Q: How can a small protein grip a surface that mixes greasy and aromatic side chains with charged groups and backbone that need polar partners? The target is a methyltransferase domain from unclassified Actinomycetes, and the binder is a 94-residue minibinder.

Target: METPSGPWFNALASYLGPAYLRNAFTYGTVQEVDFIIEILGLKPGMNVLDVGCGPGRHSLELSRRGYEVVGVDLSPEFISLARESASSESLDIEFQVLDVRELAFEEKFDAVICLCQGGFGLLGGDDDADVFLRVSRAVKRGGGVALSAFSSYFALHHLEAGEEFDPRVGVLHEVSNLRNIDGVEAPFDLWTTCFTSRELLLLGEAAGLSNAVTYGCTPGDYGIRPPALDRPEILFVASRGSGL

Starting binder: MIEVTLKLFANDDDGSVDVVHVDVDLSDDEAEPSPTGNPNVTDYVIPVDVEVDGEPVEVEVYVRIRDDDGEASLLAVDAEADDILVYVRPGRRR

Computed backbone of the complex, before any changes:
């Protein structure tokens, strides 16, 4: 089936839209990291892979707390900002420009996180399953996974005229406008892959993850709460079994 | 002047979400620009007064803008408020 369309330049911008809208700002990060450490049972000195790290807000916070962190993101611009921030704080973090579909770590990390809406969930069902498999492979046996996704429930519950949701692939299409002083508008498309709680649980099971649970959350306000129509994100938490 | 249209989702006391559409003027005196290390990318913080369920609420809106030779694009949005949980996405004018 079709991916989002447009000229190559426009398609690239639309493809990276969710990544560009990652929570690049620092507020809410402490609360989110507090919850992740607690729910995954992490201890300082453990190593963590931050998938879709953006400019590194979670990676930086984990490193400040004594974790060993590797951050990966598709955007060279975000990685450059992340490296600069880490250097300015003398934090030893490895940042890589990497498409998650090329993630090839094997049993290396105590935990893998993929937080921020739009950092996970490229278009198409087979790609989503492959990402789950790659995330599962990257975590050590007995290690933990935390992954957030934008909620299909929220997207549909708040769908407005001029927005489209493609139920075949679970993609919300939004158009945003900027206007300069001359009244010239610069529209851009935002494509967000959304998930249901059941889809995330099935993907985790197919990837061999166990003890899976989903929570409903809002950026900066993670907690033990069920998914709901008015919670924009679903946080998937699971572990990799200690057996082969 | 750069104006950004946003959708603000504000949690109500009863657990529901109110949707407020906000036009944010990045040239406003209240907007605080910050450089990002990339000369084409600027961060902005702007206080915005909105009405949620009949009550005024001040929301701090955060916006990251890339401007490549007069072609502006929105790279990131966020928002927070002291007394209410908020969530923000790009929105349509009108």

A: It has to cover the greasy parts without stranding the polar ones, all while keeping its own fold. Every structure and outcome discussed here is a computational prediction, not a measurement.

Q: Swaps are always in the binder, and the starting design is the current lead. The first trial takes methionine 1 to threonine, leucine 74 to proline and leucine 75 to phenylalanine. Met1 lies against target Ile181 and bonds to its backbone, Leu74 rests on target Leu178, and Leu75 grazes target Tyr20 and Leu21. What happens?

A: The variant comes out far behind in the prediction, with no reliable placement on the target. Proline lacks a backbone NH and may disrupt the strand at position 74, though any of the swaps could contribute.

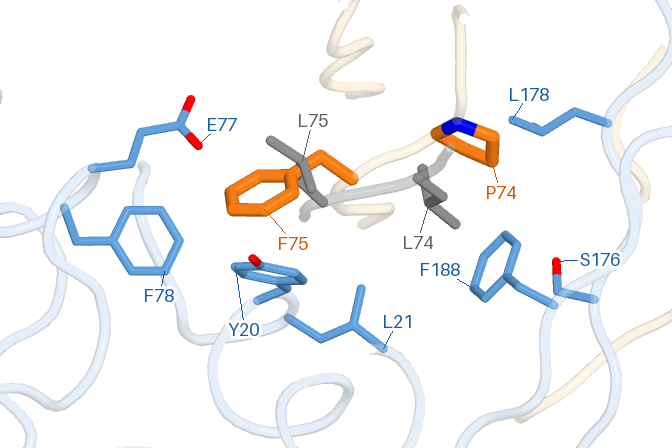
Leucine 74 to proline and leucine 75 to phenylalanine, overlaid on the lead's pose near target Tyr20, Leu21 and Leu178, with old side chains gray, new ones orange and target residues blue. The close-ups each come from a single predicted structure, whose polar contacts are dashed; only those that persist from model to model count as bonds in the text.

Q: What about glycine 37 to alanine, in a loop with no steady target contact?

A: Predicted binding is weaker. Alanine finds no partner either, and binder Val17 loses its backbone hydrogen bond to target Asp230. The loop may need glycine's flexibility.

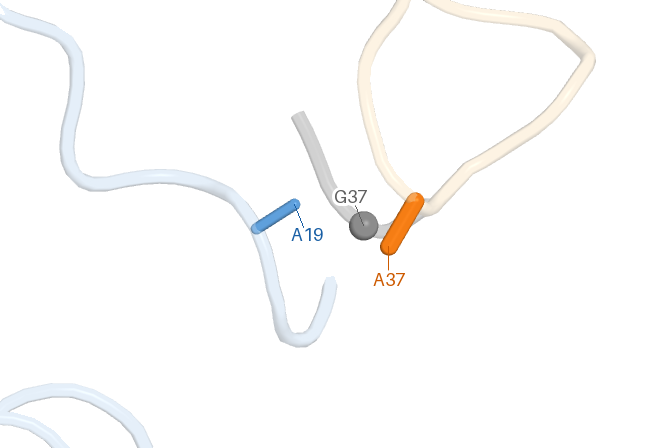
Glycine 37 to alanine, with target Ala19.

Q: Next come histidine 21 to alanine, aspartate 43 to glutamate and leucine 75 to methionine. His21 hydrogen-bonds to target Glu160, Asp43 meets target Phe25, and Leu75 is at the interface's fringe.

A: The modelled interface deteriorates sharply, leaving no dependable pose. Alanine cannot supply histidine's hydrogen bond, which may be part of the cause.

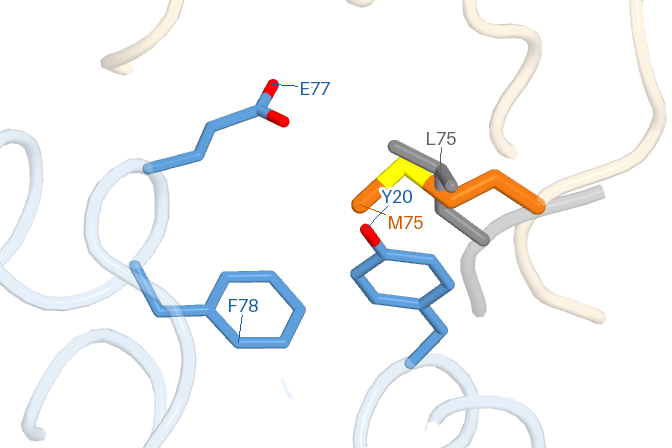
Leucine 75 to methionine, overlaid on the lead's pose near target Tyr20, Glu77 and Phe78.

Q: And valine 19 to alanine, alanine 76 to leucine and proline 90 to asparagine? Val19 brushes target His158 and Glu160, Ala76 sits against target Phe25, and Pro90 against target Leu21.

A: This set is far inferior by the score, and its position is uncertain. Leucine may crowd a spot that fits a methyl group, but its effect is not isolated.

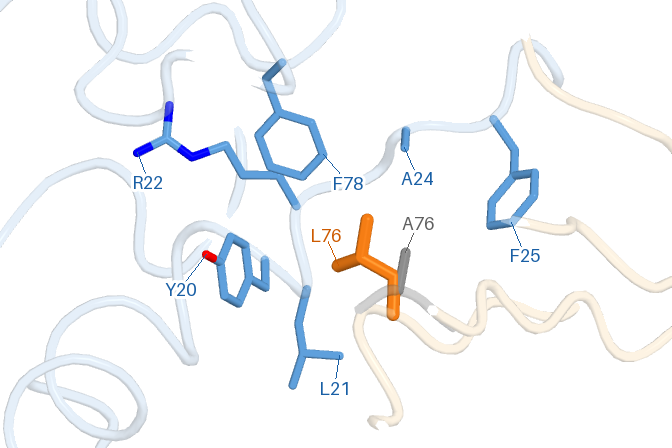
Alanine 76 to leucine, overlaid on the lead's pose near target Leu21, Ala24 and Phe25.

Q: Take glutamate 3 to aspartate, alanine 72 to proline and leucine 74 to valine. Glu3 holds target Arg179 by backbone pairing and a salt bridge. Leu74 covers target Leu178, which Ala72 only skims.

A: Together they are predicted to weaken binding greatly, and no clear pose emerges. A proline and a shorter side chain in the same strand could spoil its fit.

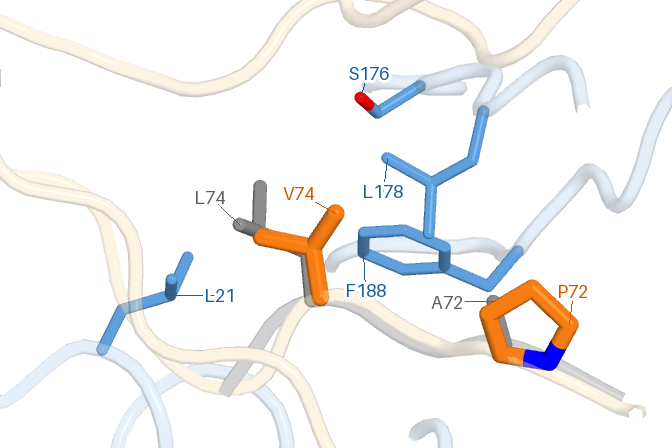
Alanine 72 to proline and leucine 74 to valine, overlaid on the lead's pose near target Leu178 and Phe188.

Q: How about methionine 1 to leucine, valine 41 to isoleucine and arginine 93 to tyrosine? Met1 contacts target Ile181, and Val41 grazes target Glu77. Arg93 pairs with target Glu185 but sits near the like charge of target Arg179.

A: Predicted binding is much weaker, without a trustworthy pose. Losing the salt bridge may outweigh any relief from repulsion, though the other swaps cloud that reading.

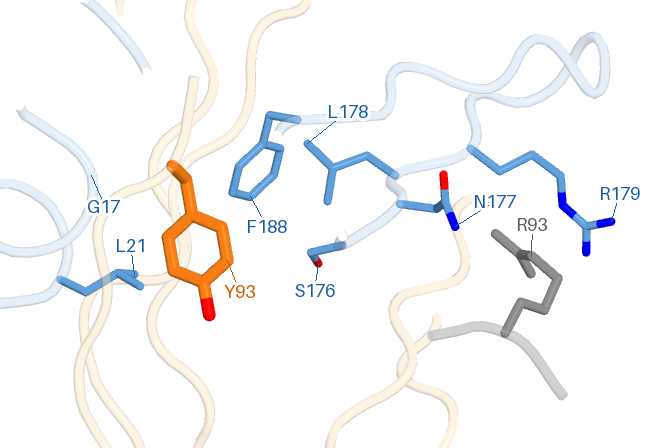
Arginine 93 to tyrosine, overlaid on the lead's pose near target Asn177, Leu178 and Arg179.

Q: Another trial combines valine 41 to asparagine, arginine 89 to tyrosine and arginine 93 to glutamine. Val41 and Arg93 start as before, while Arg89 forms a salt bridge with target Glu174 and a hydrogen bond with target Thr192.

A: It falls far behind in the prediction and has no settled placement. Removing positive charges that face target glutamates is a plausible cause.

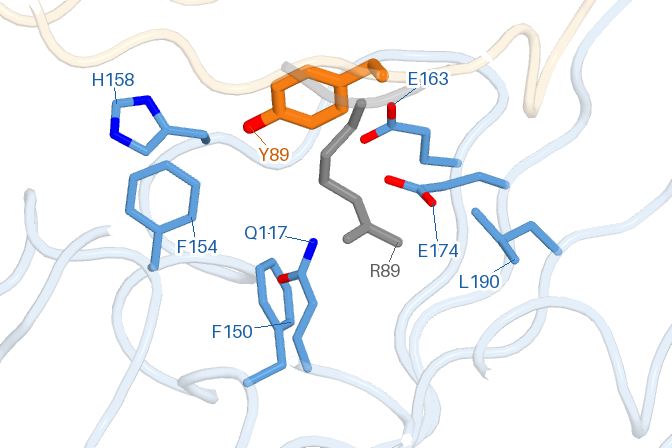
Arginine 89 to tyrosine, overlaid on the lead's pose near target Phe150, Glu163 and Glu174.

Q: What does glutamate 80 to aspartate do alone? Glu80 lies against target Tyr27.

A: It is predicted to weaken binding severely, leaving the pose in doubt. The charge is unchanged, so the shorter side chain may simply fail to reach along the ring.

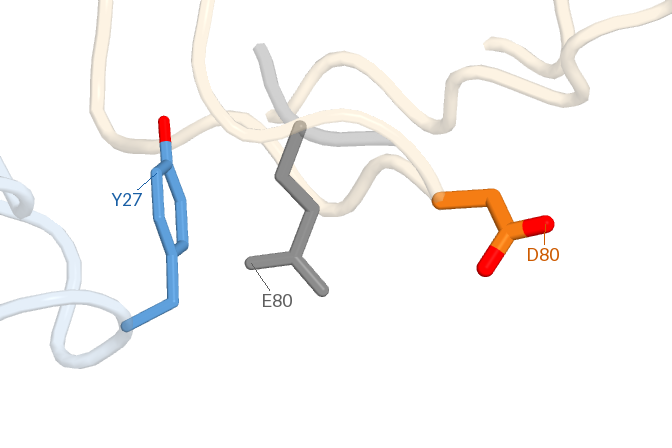
Glutamate 80 to aspartate, overlaid on the lead's pose beside target Tyr27.

Q: Now tyrosine 62 to leucine, leucine 74 to valine and alanine 76 to aspartate. Tyr62 and Ala76 both touch target Phe25, and Leu74 touches target Leu178.

A: The modelled interface deteriorates badly, and no convincing pose remains. Removing an aromatic partner of target Phe25 while pressing a charge against it is probably costly, although neither change is tested alone.

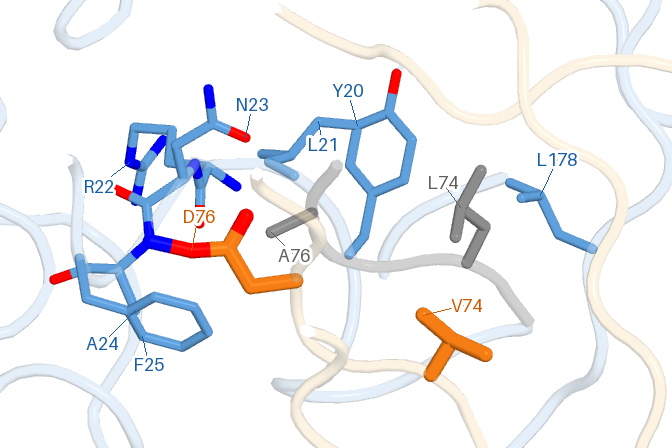
Alanine 76 to aspartate and leucine 74 to valine, with target Phe25 and Leu178.

Q: What of aspartate 18 to asparagine, asparagine 38 to methionine and glutamate 71 to valine? Only Asn38, in a loop, has a steady contact, a hydrogen bond to target Glu77.

A: This variant comes out ahead in the prediction and becomes the current lead, carrying all three swaps. Met38 settles against target Leu81, and binder Pro90 gains contact with target Phe188. Asn18 and Val71 engage nothing steadily. Greasy packing may suit that target helix better than an exposed hydrogen bond, but the credit belongs to the set.

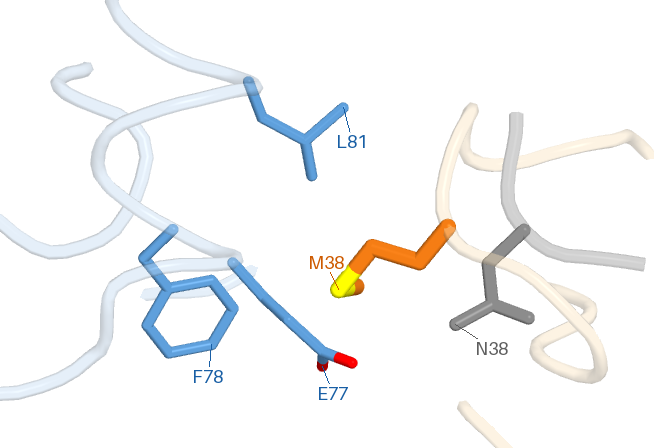
Asparagine 38 to methionine, with target Glu77, Phe78 and Leu81.

Q: Consider valine 17 to asparagine, glutamate 80 to methionine and glycine 91 to isoleucine. Val17 nestles against target His158 and Asp230, its backbone bonding to the latter. Glu80 meets target Tyr27, and Gly91's backbone bonds to target Ser176.

A: Predicted binding is far weaker, with no reliable pose. Polarity at 17 or bulk at 91 could be responsible, so this says little about methionine at 80.

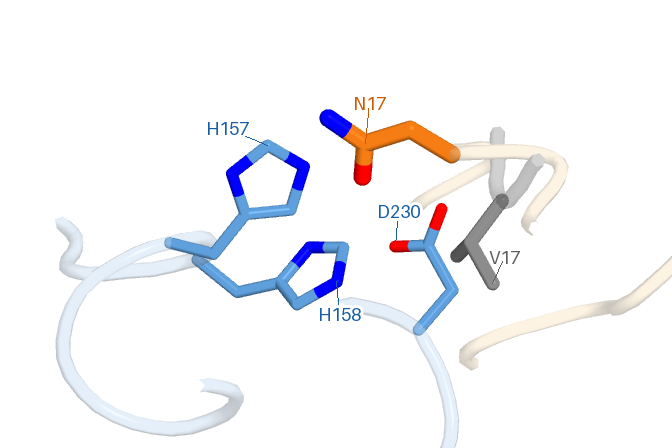
Valine 17 to asparagine, with target His157, His158 and Asp230.

Q: And leucine 85 to methionine? This loop residue rests on target Thr218 and Asp221.

A: It is far inferior by the score. Met85 keeps only target Asp221. Binder Lys7 trades target Glu174 for Glu160, binder Val17 loses its bond to target Asp230, and binder Pro90 leaves target Phe188. Leucine's branched shape may help seat the whole binder.

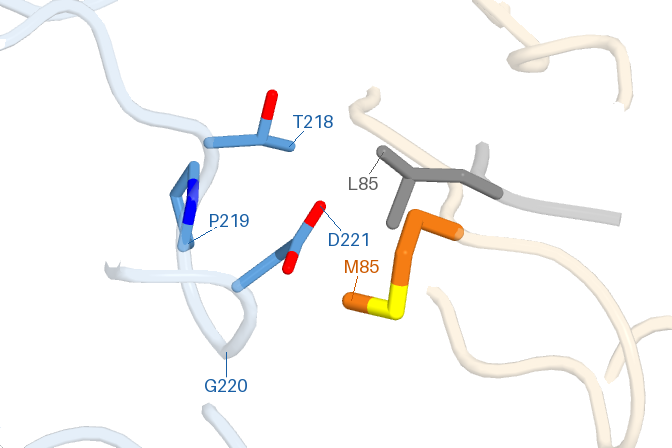
Leucine 85 to methionine, with target Thr218, Pro219 and Asp221.

Q: Then there are leucine 75 to serine, aspartate 78 to valine and glutamate 80 to asparagine. Leu75 skims target Leu16, Tyr20 and Leu21, Asp78 touches target Phe25, and Glu80 touches target Tyr27.

A: The design lands far behind in the prediction, its placement unresolved. Asparagine is short like aspartate, which fits a need for reach at 80, but the other swaps may matter too.

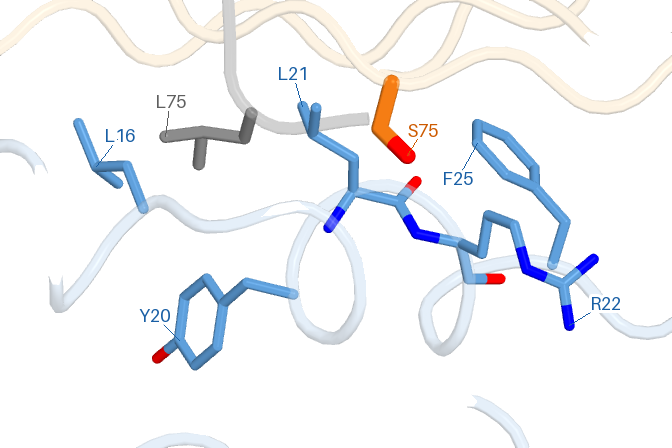
Leucine 75 to serine, overlaid on the lead's pose near target Leu16, Tyr20 and Leu21.

Q: How does arginine 64 to phenylalanine fare? Arg64 lies on a strand against target Ala24 and Phe25.

A: The modelled interface deteriorates greatly. Phe64 contacts target Leu21 and Phe25, while binder Leu85 loses target Thr218 and binder Gly91 loses its bond to target Ser176. The rigid ring may gain local packing by displacing the binder elsewhere.

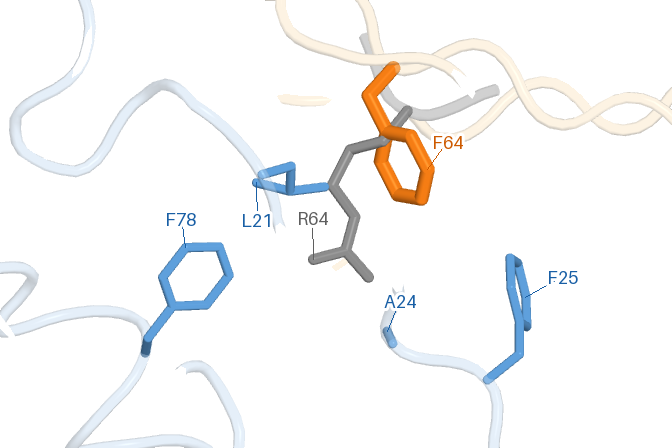
Arginine 64 to phenylalanine, with target Leu21, Ala24 and Phe25.

Q: What follows from glutamate 3 to aspartate, valine 4 to alanine and aspartate 78 to tyrosine? These residues contact target Arg179, Leu178 and Phe25, respectively.

A: Predicted binding is weaker. Asp3 keeps the backbone pairing and salt bridge, and Tyr78 still meets target Phe25, but Ala4 hardly reaches target Leu178. Binder Leu74 and Pro90 lose target Phe188, and binder Lys7 loses target Glu174. Thinner hydrophobic packing is a likely contributor.

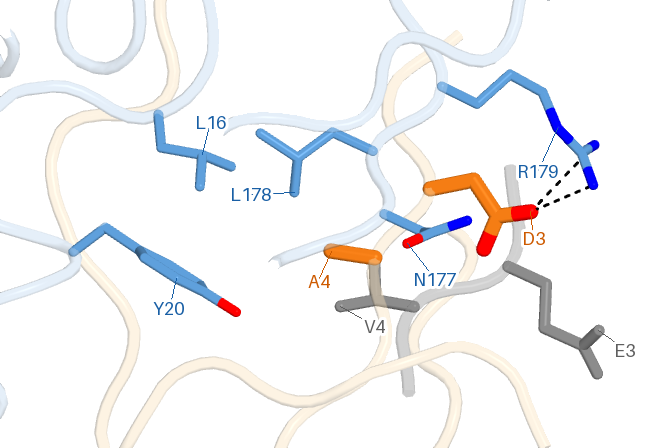
Glutamate 3 to aspartate and valine 4 to alanine, with target Asn177, Leu178 and Arg179.

Q: What about valine 61 to alanine, a strand position with no steady target contact?

A: It is superior by the score and joins the current lead. Ala61 makes no steady contact either, while binder Lys7 moves its salt bridge from target Glu174 to Glu160. A similar switch accompanies methionine at 85, so the contacts do not explain the gain.

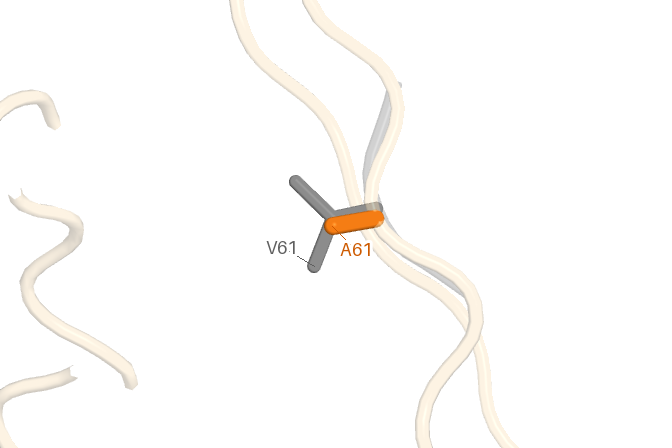
Valine 61 to alanine, with no target residue close enough to draw.

Q: Next are threonine 5 to phenylalanine, valine 63 to isoleucine and glutamate 80 to glutamine. Thr5 brushes target Asn177, Val63 brushes target Phe25, and Glu80 leans on target Tyr27.

A: The modelled interface improves, and the current lead takes all three. Phe5 spreads over target Asn177, Leu178 and Arg179, while Ile63 and Gln80 keep their predecessors' contacts. Binder Ala72 gains a backbone bond to target Asn180, binder Pro90 replaces Gly91 in bonding to target Ser176, and binder Arg93 regains target Glu185. The ring's wider coverage may help, though it is not isolated. Glutamine's acceptance suggests that length matters more than charge at 80.

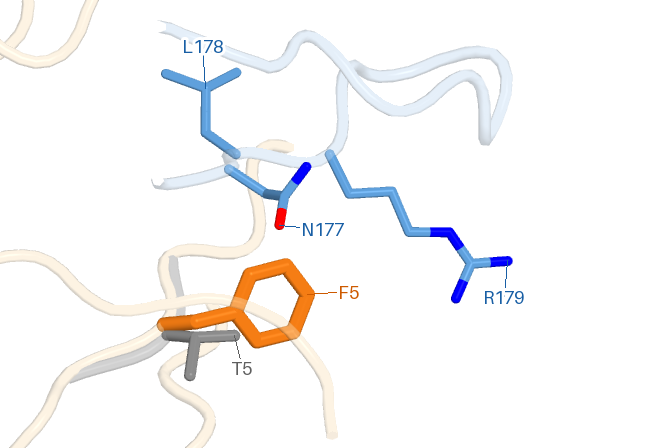
Threonine 5 to phenylalanine, with target Asn177, Leu178 and Arg179.

Q: And phenylalanine 9 to leucine? Phe9 sits against target Phe154 and His158.

A: That is predicted to weaken binding greatly. Leu9 reaches only target Phe154, and binder Lys7 loses its hydrogen bond to the backbone of target His158. Spanning both target rings probably takes a broad aromatic face.

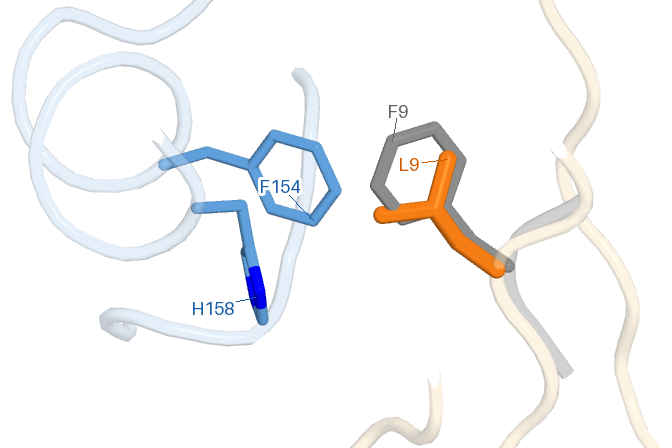
Phenylalanine 9 to leucine, with target Phe154 and His158.

Q: Which design is best overall?

A: The current lead, which carries Phe5, Asn18, Met38, Ala61, Ile63, Val71 and Gln80. It comes out far ahead of the start in the prediction, with a confidently modelled interface.

Final binder: MIEVFLKLFANDDDGSVNVVHVDVDLSDDEAEPSPTGMPNVTDYVIPVDVEVDGEPVEVEAYIRIRDDDGVASLLAVDAQADDILVYVRPGRRR

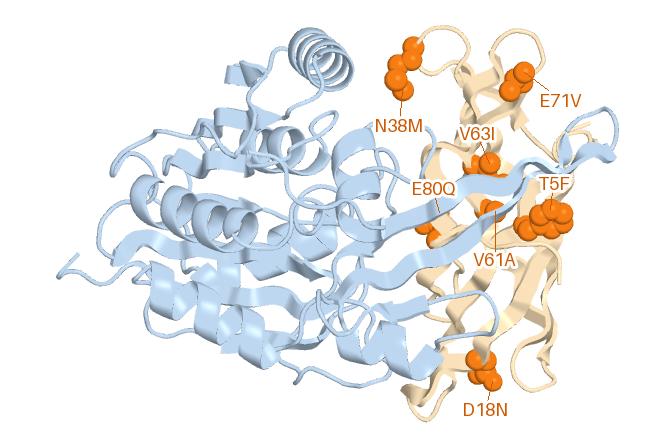
The whole final complex, with the target pale blue, the binder pale orange and side chains that differ from the start as orange spheres.

Q: So what does this target want from a binder?

A: The predictions favor well-fitted packing. Single swaps support an aromatic ring at binder position 9 for target Phe154 and His158, branched leucine at 85 for target Thr218 and Asp221, and a long side chain such as glutamine at 80 for target Tyr27. With less direct evidence, they favor binder Phe5 along target Asn177 to Arg179, binder Met38 on target Leu81, binder Leu74 on target Phe188, and binder Tyr62 and small Ala76 around target Phe25.

The favored design also pairs backbone with the target at binder positions 1, 3 and 91, and matches charges: binder Glu3 with target Arg179, and binder Lys7, Arg89, Arg93 and Arg94 with target glutamates. The predictions argue against shortening binder position 80 or placing leucine at 9, methionine at 85, phenylalanine at 64 or alanine at 37. More tentatively, they disfavor proline at 72 or 74 and removing the arginines that face target acids.